A phenylalanine near the end of a helix marks this site on FliT, a flagellar protein from Gammaproteobacteria. Residues from two loops of the starting nanobody, CDR2 and CDR3, gather around its ring.

Target: MSKPENHDKSITDQWISWKKILDASQQLVQLAEQKNWSRLERLQQDRDQLIEQFFLAQPHPELISKIQSDIKTICDQDRKIIQMVEKNREQLGAEAQRLKSMKNRIQQYVSTEKS

Starting binder: QVQLQESGGGLVQAGGSLRLSCAASGSTFSIRVAGWYRQAPGKEREFVAGILLFVFTKYADSVKGRFTISRDNAKNTVYLQMNSLKPEDTAVYYCAVSNRVSLLMFGGFEELFQYWGQGTQVTVSS

The predicted pose of the binder on its target:
């Protein structure tokens, strides 16, 4: 029943670190669904740092199968998030172009009146 | 800065095997993520296989069970063992490497790779 504390702590520490990456990945999906792009960007940067630190060394062999499966899940989630971001960028681009055109018409009208 | 040399391509009959190599030369660059991509004439470049560190691998569905990606840390070299080759595998094969880790590299976001090889031709005759 009880495991050696040093062995369990080492694998447990790696699992805790990996779980932070999994939790961040799930949260990224939620933020993308809520269109909370500023928080999504910050959390993405935080997760990138966690990923970089985690893979400084090869994980314990007992964790490799689980991590392999989780990487597939994270990649699928990230693809969906990128699709949501790209769709939102296209919509914002269209709005920005309309606003730019309206601003230019107003600017021309004001300049003609004062000259 | 980092140059990649692919080798091991060539002409082979269907059902045959080839082993591609991708070596980083003139550099102390430590490969952490590597991938193989291929481009057939008139088609877009597509993901073939990827490896993170030494054990985490991903394959395109069209090559699963036939191709194996691996690497040799001492030689700073990435390999693609291609078995049971088909005419459909005919393409220019490119290796790509990075010393930074992004899981999107396995998802086919090839723009995230830092360095690319010049490509090696694989031709599979029927």
């Amino acid at each position: 029943m009880s495991k050696p504390e040093n062995h369990d702590k080492s694998i447990t520490d790696q699992w805790i670190s990996w779980k932070k990456i999994l939790d961040a990945s799930q949260q990224l999906v939620q933020l993308a669904e809520q269109k909370n792009w500023s928080r999504l960007e910050r959390l993405q940067q935080d997760r990138d740092q966690l990923i970089e630190q985690f893979f400084l060394a090869q994980p314990h062999p007992e964790l490799i199968s689980k991590i392999q499966s989780d990487i597939k899940t994270i990649c699928d989630q990230d693809r969906k998030i990128i699709q949501m971001v790209e769709k939102n960028r296209e919509q914002l681009g269209a709005e920005a172009q309309r606003l730019k055109s309206m601003k230019n018409r107003i600017q021309q009208y004001v300049s003609t009146e004062k000259s | 800065q980092v140059q990649l040399q692919e080798s091991g391509g060539g002409l082979v009959q269907a059902g045959g095997s080839l082993r591609l190599s991708c070596a980083a030369s003139g550099s102390t660059f430590s490969i952490r993520v590597a991938g193989w991509y291929r481009q057939a004439p008139g088609k877009e470049r597509e993901f073939v296989a990827g490896i993170l560190l030494f054990v985490f691998t991903k394959y395109a569905d069209s090559v699963k069970g036939r191709f194996t990606i691996s690497r040799d840390n001492a030689k700073n070299t990435v390999y693609l063992q291609m078995n049971s080759l088909k005419p459909e595998d005919t393409a220019v094969y490119y290796c790509a490497v990075s010393n930074r880790v992004s899981l999107l590299m396995f998802g086919g976001f090839e723009e995230l790779f830092q360095y690319w090889g010049q490509g090696t031709q694989v031709t599979v005759s029927s």

All structures and binding outcomes here are computer predictions, not measurements. Each variant is built on and compared with the best design so far, called the reference. Substitutions are always in the binder, whose numbering is sequential rather than by an antibody scheme.

## Variant 1

In CDR1, R32 forms a salt bridge with target E52, hydrogen-bonds to the backbone of target F55 and rests against target L56. What does R32->S do?

Predicted affinity falls sharply, and the model cannot place the binder reliably. Serine is probably too short for these contacts, and it has no charge to pair with the glutamate.

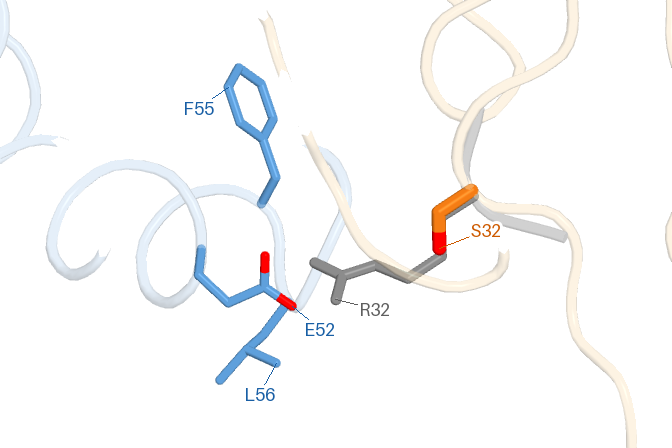
R32->S on the earlier pose near E52, F55 and L56, with the old side chain gray, the new one orange and target residues blue. Only one of the repeated predictions is pictured each time, with dashes for its possible hydrogen bonds; some don't hold up in repeat predictions, and the text doesn't count them.

## Variant 2

What if R32->K, which keeps the positive charge, is paired with F106->L in CDR3, where the phenylalanine touches target I71?

Predicted binding is weaker. No dependable pose emerges, so contacts cannot show which substitution is responsible.

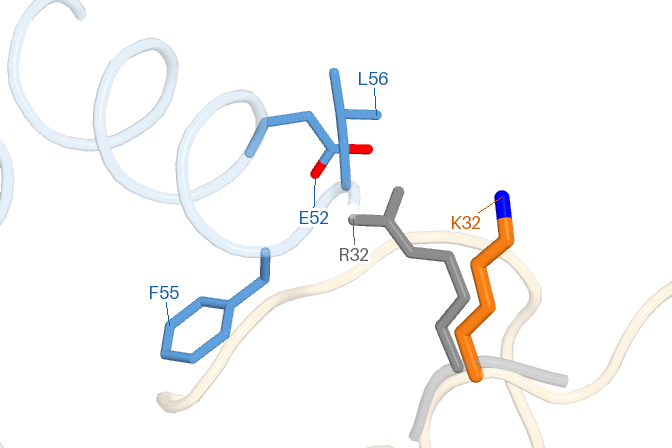
R32->K on the earlier pose, beside target E52, F55 and L56.

## Variant 3

L53 in CDR2 lies against target F55 and Q58. How does L53->R fare alongside R32->K?

Predicted affinity is about unchanged, and the starting design remains the reference. K32 keeps only the salt bridge to target E52, while R53 touches target F55 and hydrogen-bonds to its backbone. The new arginine may supply the bond that position 32 gives up.

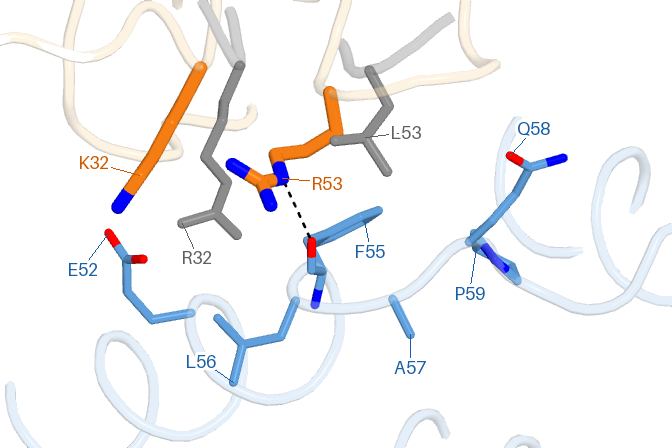
L53->R and R32->K, with target E52, F55, L56 and Q58.

## Variant 4

T57 makes a backbone hydrogen bond to target Q68. V101 contacts target I51 and F55 and makes a backbone hydrogen bond to target E52. What follows from T57->D with V101->I?

Predicted affinity rises, and both are carried forward. D57 has no lasting contact, while I101 keeps valine's contacts and also leans on E52. The pose shifts: binder V55 takes over the Q68 bond, S102 bonds to target D48, and binder F56 trades target F55 and I67 for K72. Isoleucine may fill the space better, though neither substitution is tested alone.

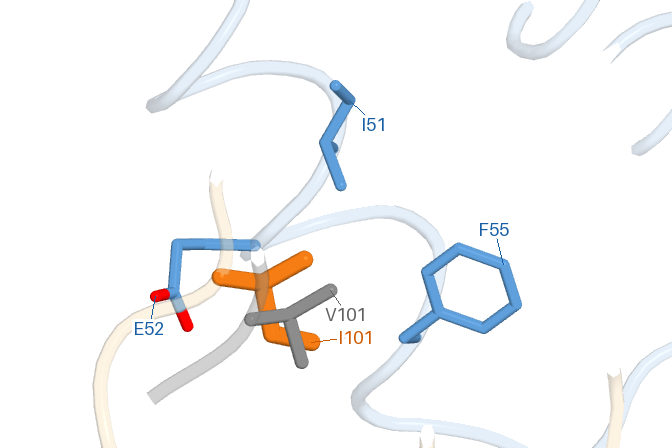
V101->I beside target I51, E52 and F55.

## Variant 5

In the new reference, R32 and R100 both form salt bridges with target E52. What happens with R32->Y and R100->V?

Predicted binding is much weaker, and the pose becomes uncertain. Removing both positive partners of the glutamate is the likely cause.

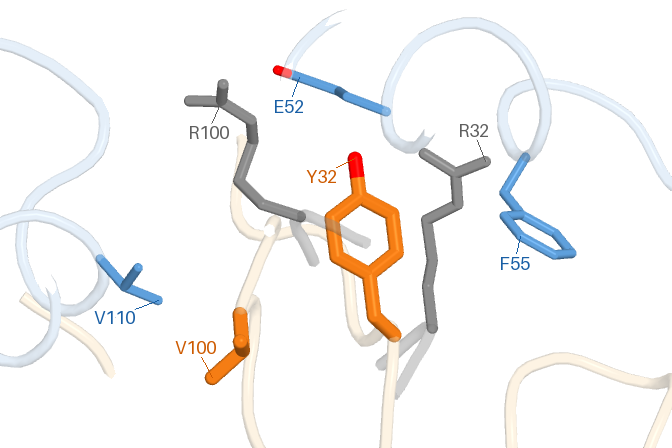
R32->Y and R100->V near target E52 and F55.

## Variant 6

Binder V55 touches target F55 and P59 and bonds to Q68, while binder F56 lies on target I71, K72 and C75. What do V55->Y and F56->W bring?

Predicted affinity falls steeply. The binder adopts a different pose, with Y55 only grazing the target and W56 against target C75 and I82. The two larger side chains may not fit the original arrangement together.

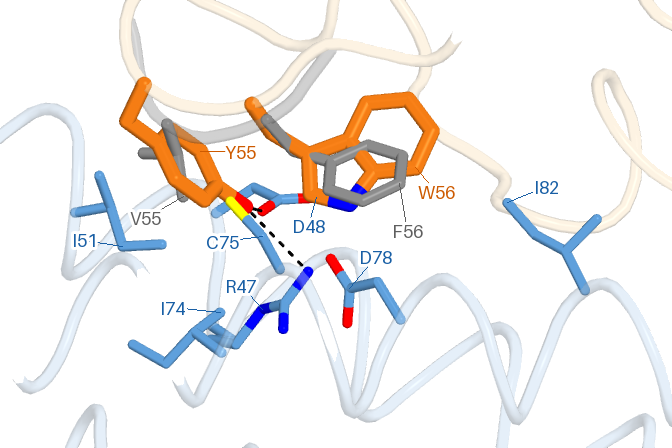
V55->Y and F56->W, with the old binder laid onto the new pose near target I51, I74, C75 and I82.

## Variant 7

L103 sits among target I51, I71 and I74, and F106 now touches target C75. What is the effect of L103->F with F106->L?

Predicted binding is stronger, and the pair enters the reference. F103 keeps the three isoleucines and also reaches target W18 and R47, while L106 only brushes C75. A ring that better fills this largely hydrophobic pocket is a plausible reason, although the substitutions are not separated.

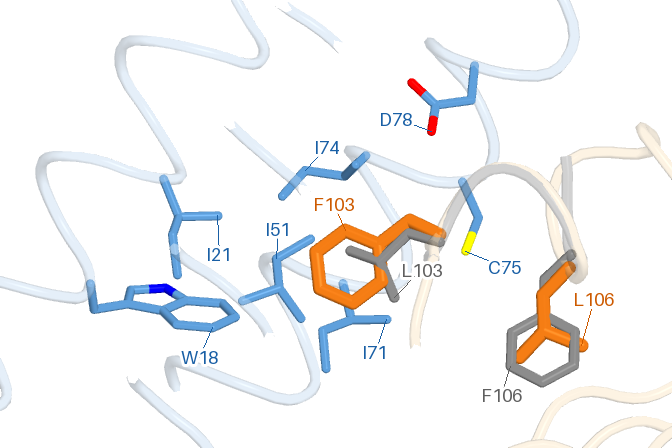
L103->F and F106->L, with target W18, I51, I71, I74 and C75.

## Variant 8

R32 still pairs with target E52, and G108 just reaches target I82. How does R32->K do with G108->V?

The result is a large fall in predicted affinity. K32 hardly meets E52, V108 contacts target R79, and L104 leaves target Q44. The lost salt bridge may matter, but lysine keeps it in variant 3, so valine restricting the loop is also a possible cause.

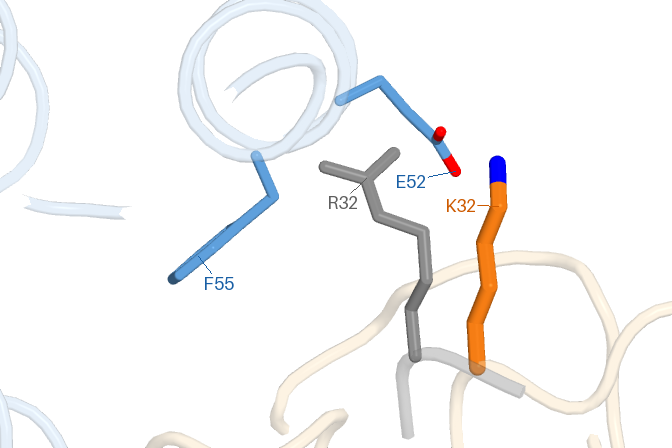
R32->K beside target E52 and F55.

## Variant 9

I101 lies against target I51, E52 and F55, and L104 against target Q44, D78 and I82. What comes of I101->R with L104->W?

Predicted binding is far weaker, with no trustworthy pose. Charge on a largely nonpolar patch, or excess bulk at either position, could be responsible.

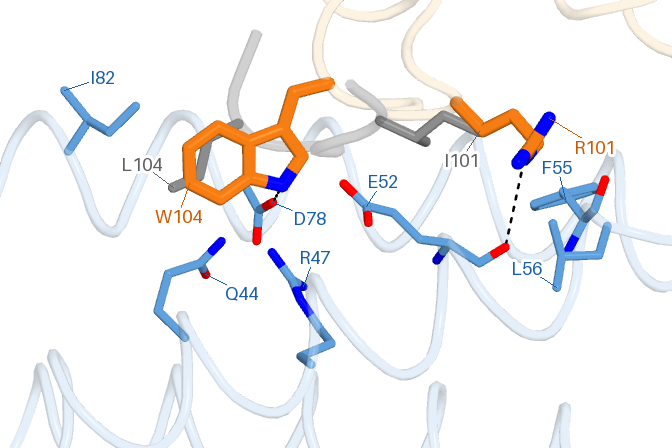
L104->W and I101->R, with target Q44, E52, F55, D78 and I82.

## Variant 10

What about L104->Y alone, at the same position against target Q44, D78 and I82?

Predicted affinity falls. Y104 keeps all three neighbors and adds a hydrogen bond to Q44, but I101 no longer presses on target E52 and S102 loses its bond to target D48. The ring seems to gain locally while unsettling the rest of the loop.

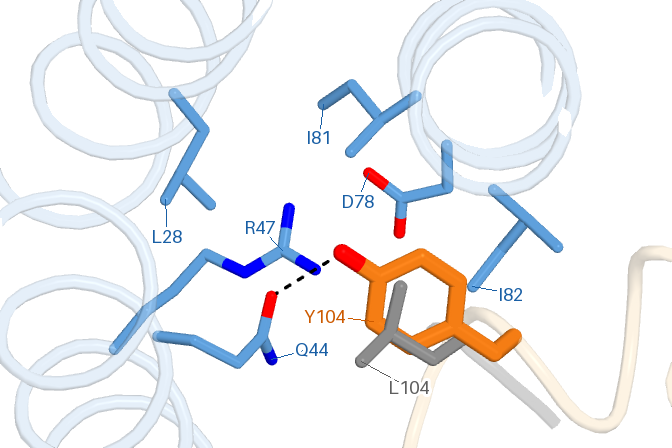
L104->Y among target Q44, D78 and I82.

## Variant 11

How does I101->Y alone fare, replacing the isoleucine that meets target I51, E52 and F55?

Predicted binding is much weaker. In a different pose, Y101 contacts target Q44 and D48 and hydrogen-bonds to E52, leaving I51 and F55 behind. Tyrosine is probably too large for isoleucine's place.

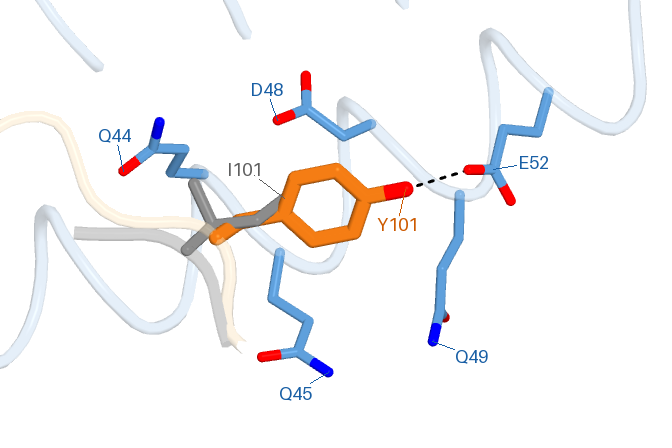
I101->Y, with the old binder laid onto the new pose near target Q44, D48 and E52.

## Variant 12

G107 lies in faint contact with target C75, D78, R79 and I82. What does G107->I do?

Predicted affinity rises, and the substitution is kept. I107 settles against C75, D78 and R79, and L106 also closes on C75, though L104 lets go of I82. Isoleucine likely covers surface that glycine leaves open.

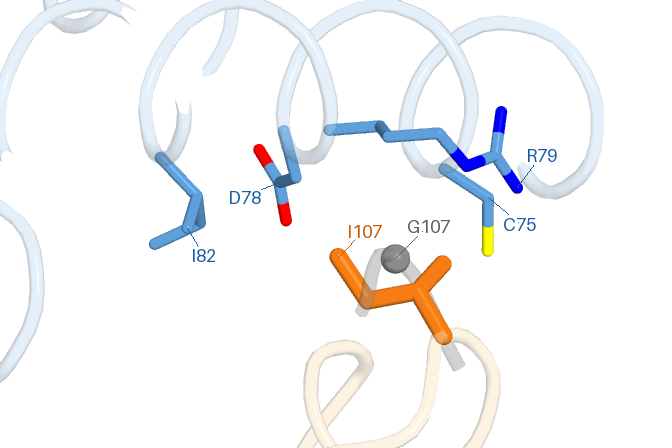
G107->I facing target C75, D78, R79 and I82.

## Variant 13

Binder K58 sits near the like-charged target R79, N99 has no stable target contact, and F109 touches target I82. What results from K58->S, N99->T and F109->A?

Predicted binding is stronger, and all three join the reference. S58 and A109 make no lasting contact, and T99 only skims target E52. Relief of charge repulsion is a reasonable explanation, but no variant isolates it.

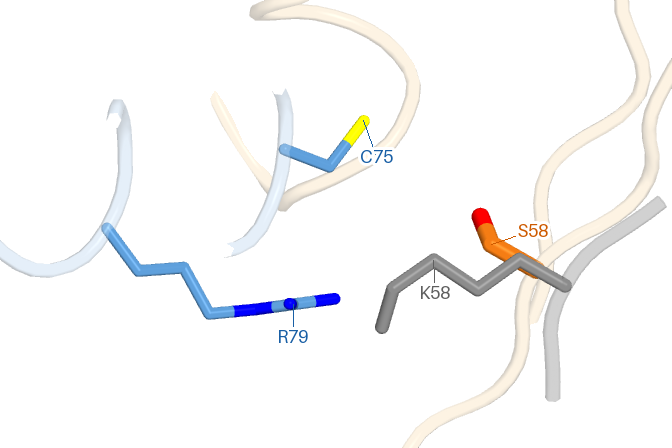
K58->S near target C75 and R79.

## Variant 14

R100 pairs with target E52, and F103 nestles among target W18, I51, I71 and I74. What do R100->Y and F103->W produce?

Predicted affinity drops heavily, and no reliable pose is found. The tyrosine cannot form a salt bridge and the tryptophan may overfill the pocket; either could explain the loss.

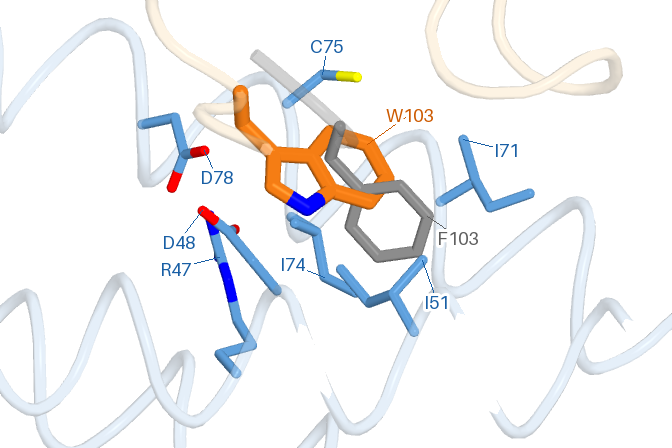
F103->W among target R47, I51, I71 and I74.

## Variant 15

L106 rests on target C75. What does restoring the original residue with L106->F do?

Predicted binding is essentially the same, so leucine stays. F106 makes only light contact with target C75 and R79. The position seems to accept either side chain, which suggests that F103 drives the gain in variant 7.

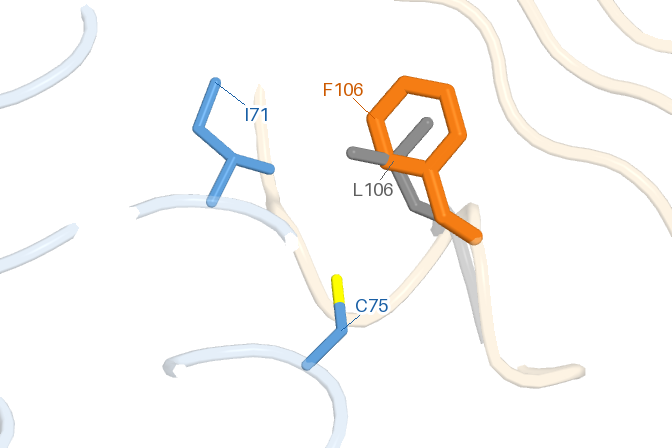
L106->F near target I71 and C75.

## Variant 16

Binder F56 covers target Q68, I71 and K72, while I101 meets target I51, E52 and F55. What happens with F56->S and I101->N?

Predicted affinity falls a long way. S56 retains only I71, and N101 stays against I51 and F55 while adding a hydrogen bond to E52. The pose shifts, breaking R100's salt bridge and S102's bond to target D48. The extra bond apparently cannot offset these losses and the reduced hydrophobic cover.

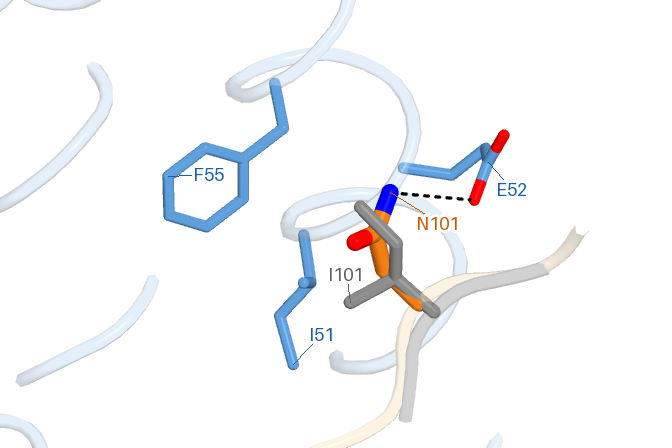
I101->N, with the old binder laid onto the new pose near target I51, E52 and F55.

## What the target wants

The best design overall is variant 13, with far stronger predicted binding than the start and a confidently modelled interface. It carries T57->D, K58->S, N99->T, V101->I, L103->F, F106->L, G107->I and F109->A.

Final binder: QVQLQESGGGLVQAGGSLRLSCAASGSTFSIRVAGWYRQAPGKEREFVAGILLFVFDSYADSVKGRFTISRDNAKNTVYLQMNSLKPEDTAVYYCAVSTRISFLMLIGAEELFQYWGQGTQVTVSS

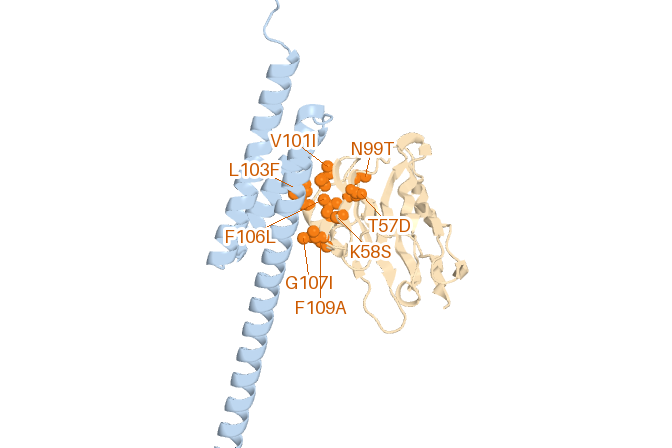
The final complex, with the target pale blue, the binder pale orange and side chains that differ from the start as orange spheres.

The predictions favor arginines at binder positions 32 and 100, both paired with target E52. Lysine at 32 holds level only alongside R53. Binder L52, L53 and V55 surround target F55, while binder F56 covers target Q68, I71 and K72.

In CDR3, they favor nonpolar side chains sized to their spaces: isoleucine at 101 against target I51 and F55, phenylalanine at 103 in the pocket by target W18, leucine at 104 by target Q44 and D78, and isoleucine at 107 along target C75, D78, R79 and I82. S102 adds a hydrogen bond to target D48, and position 106 takes leucine or phenylalanine.

They argue against removing the positive partners of target E52, against tyrosine at 101 or 104, and probably against a positive charge at binder position 58, near target R79. Tryptophan at 56, 103 or 104 also looks unfavorable, though each appears only with another substitution.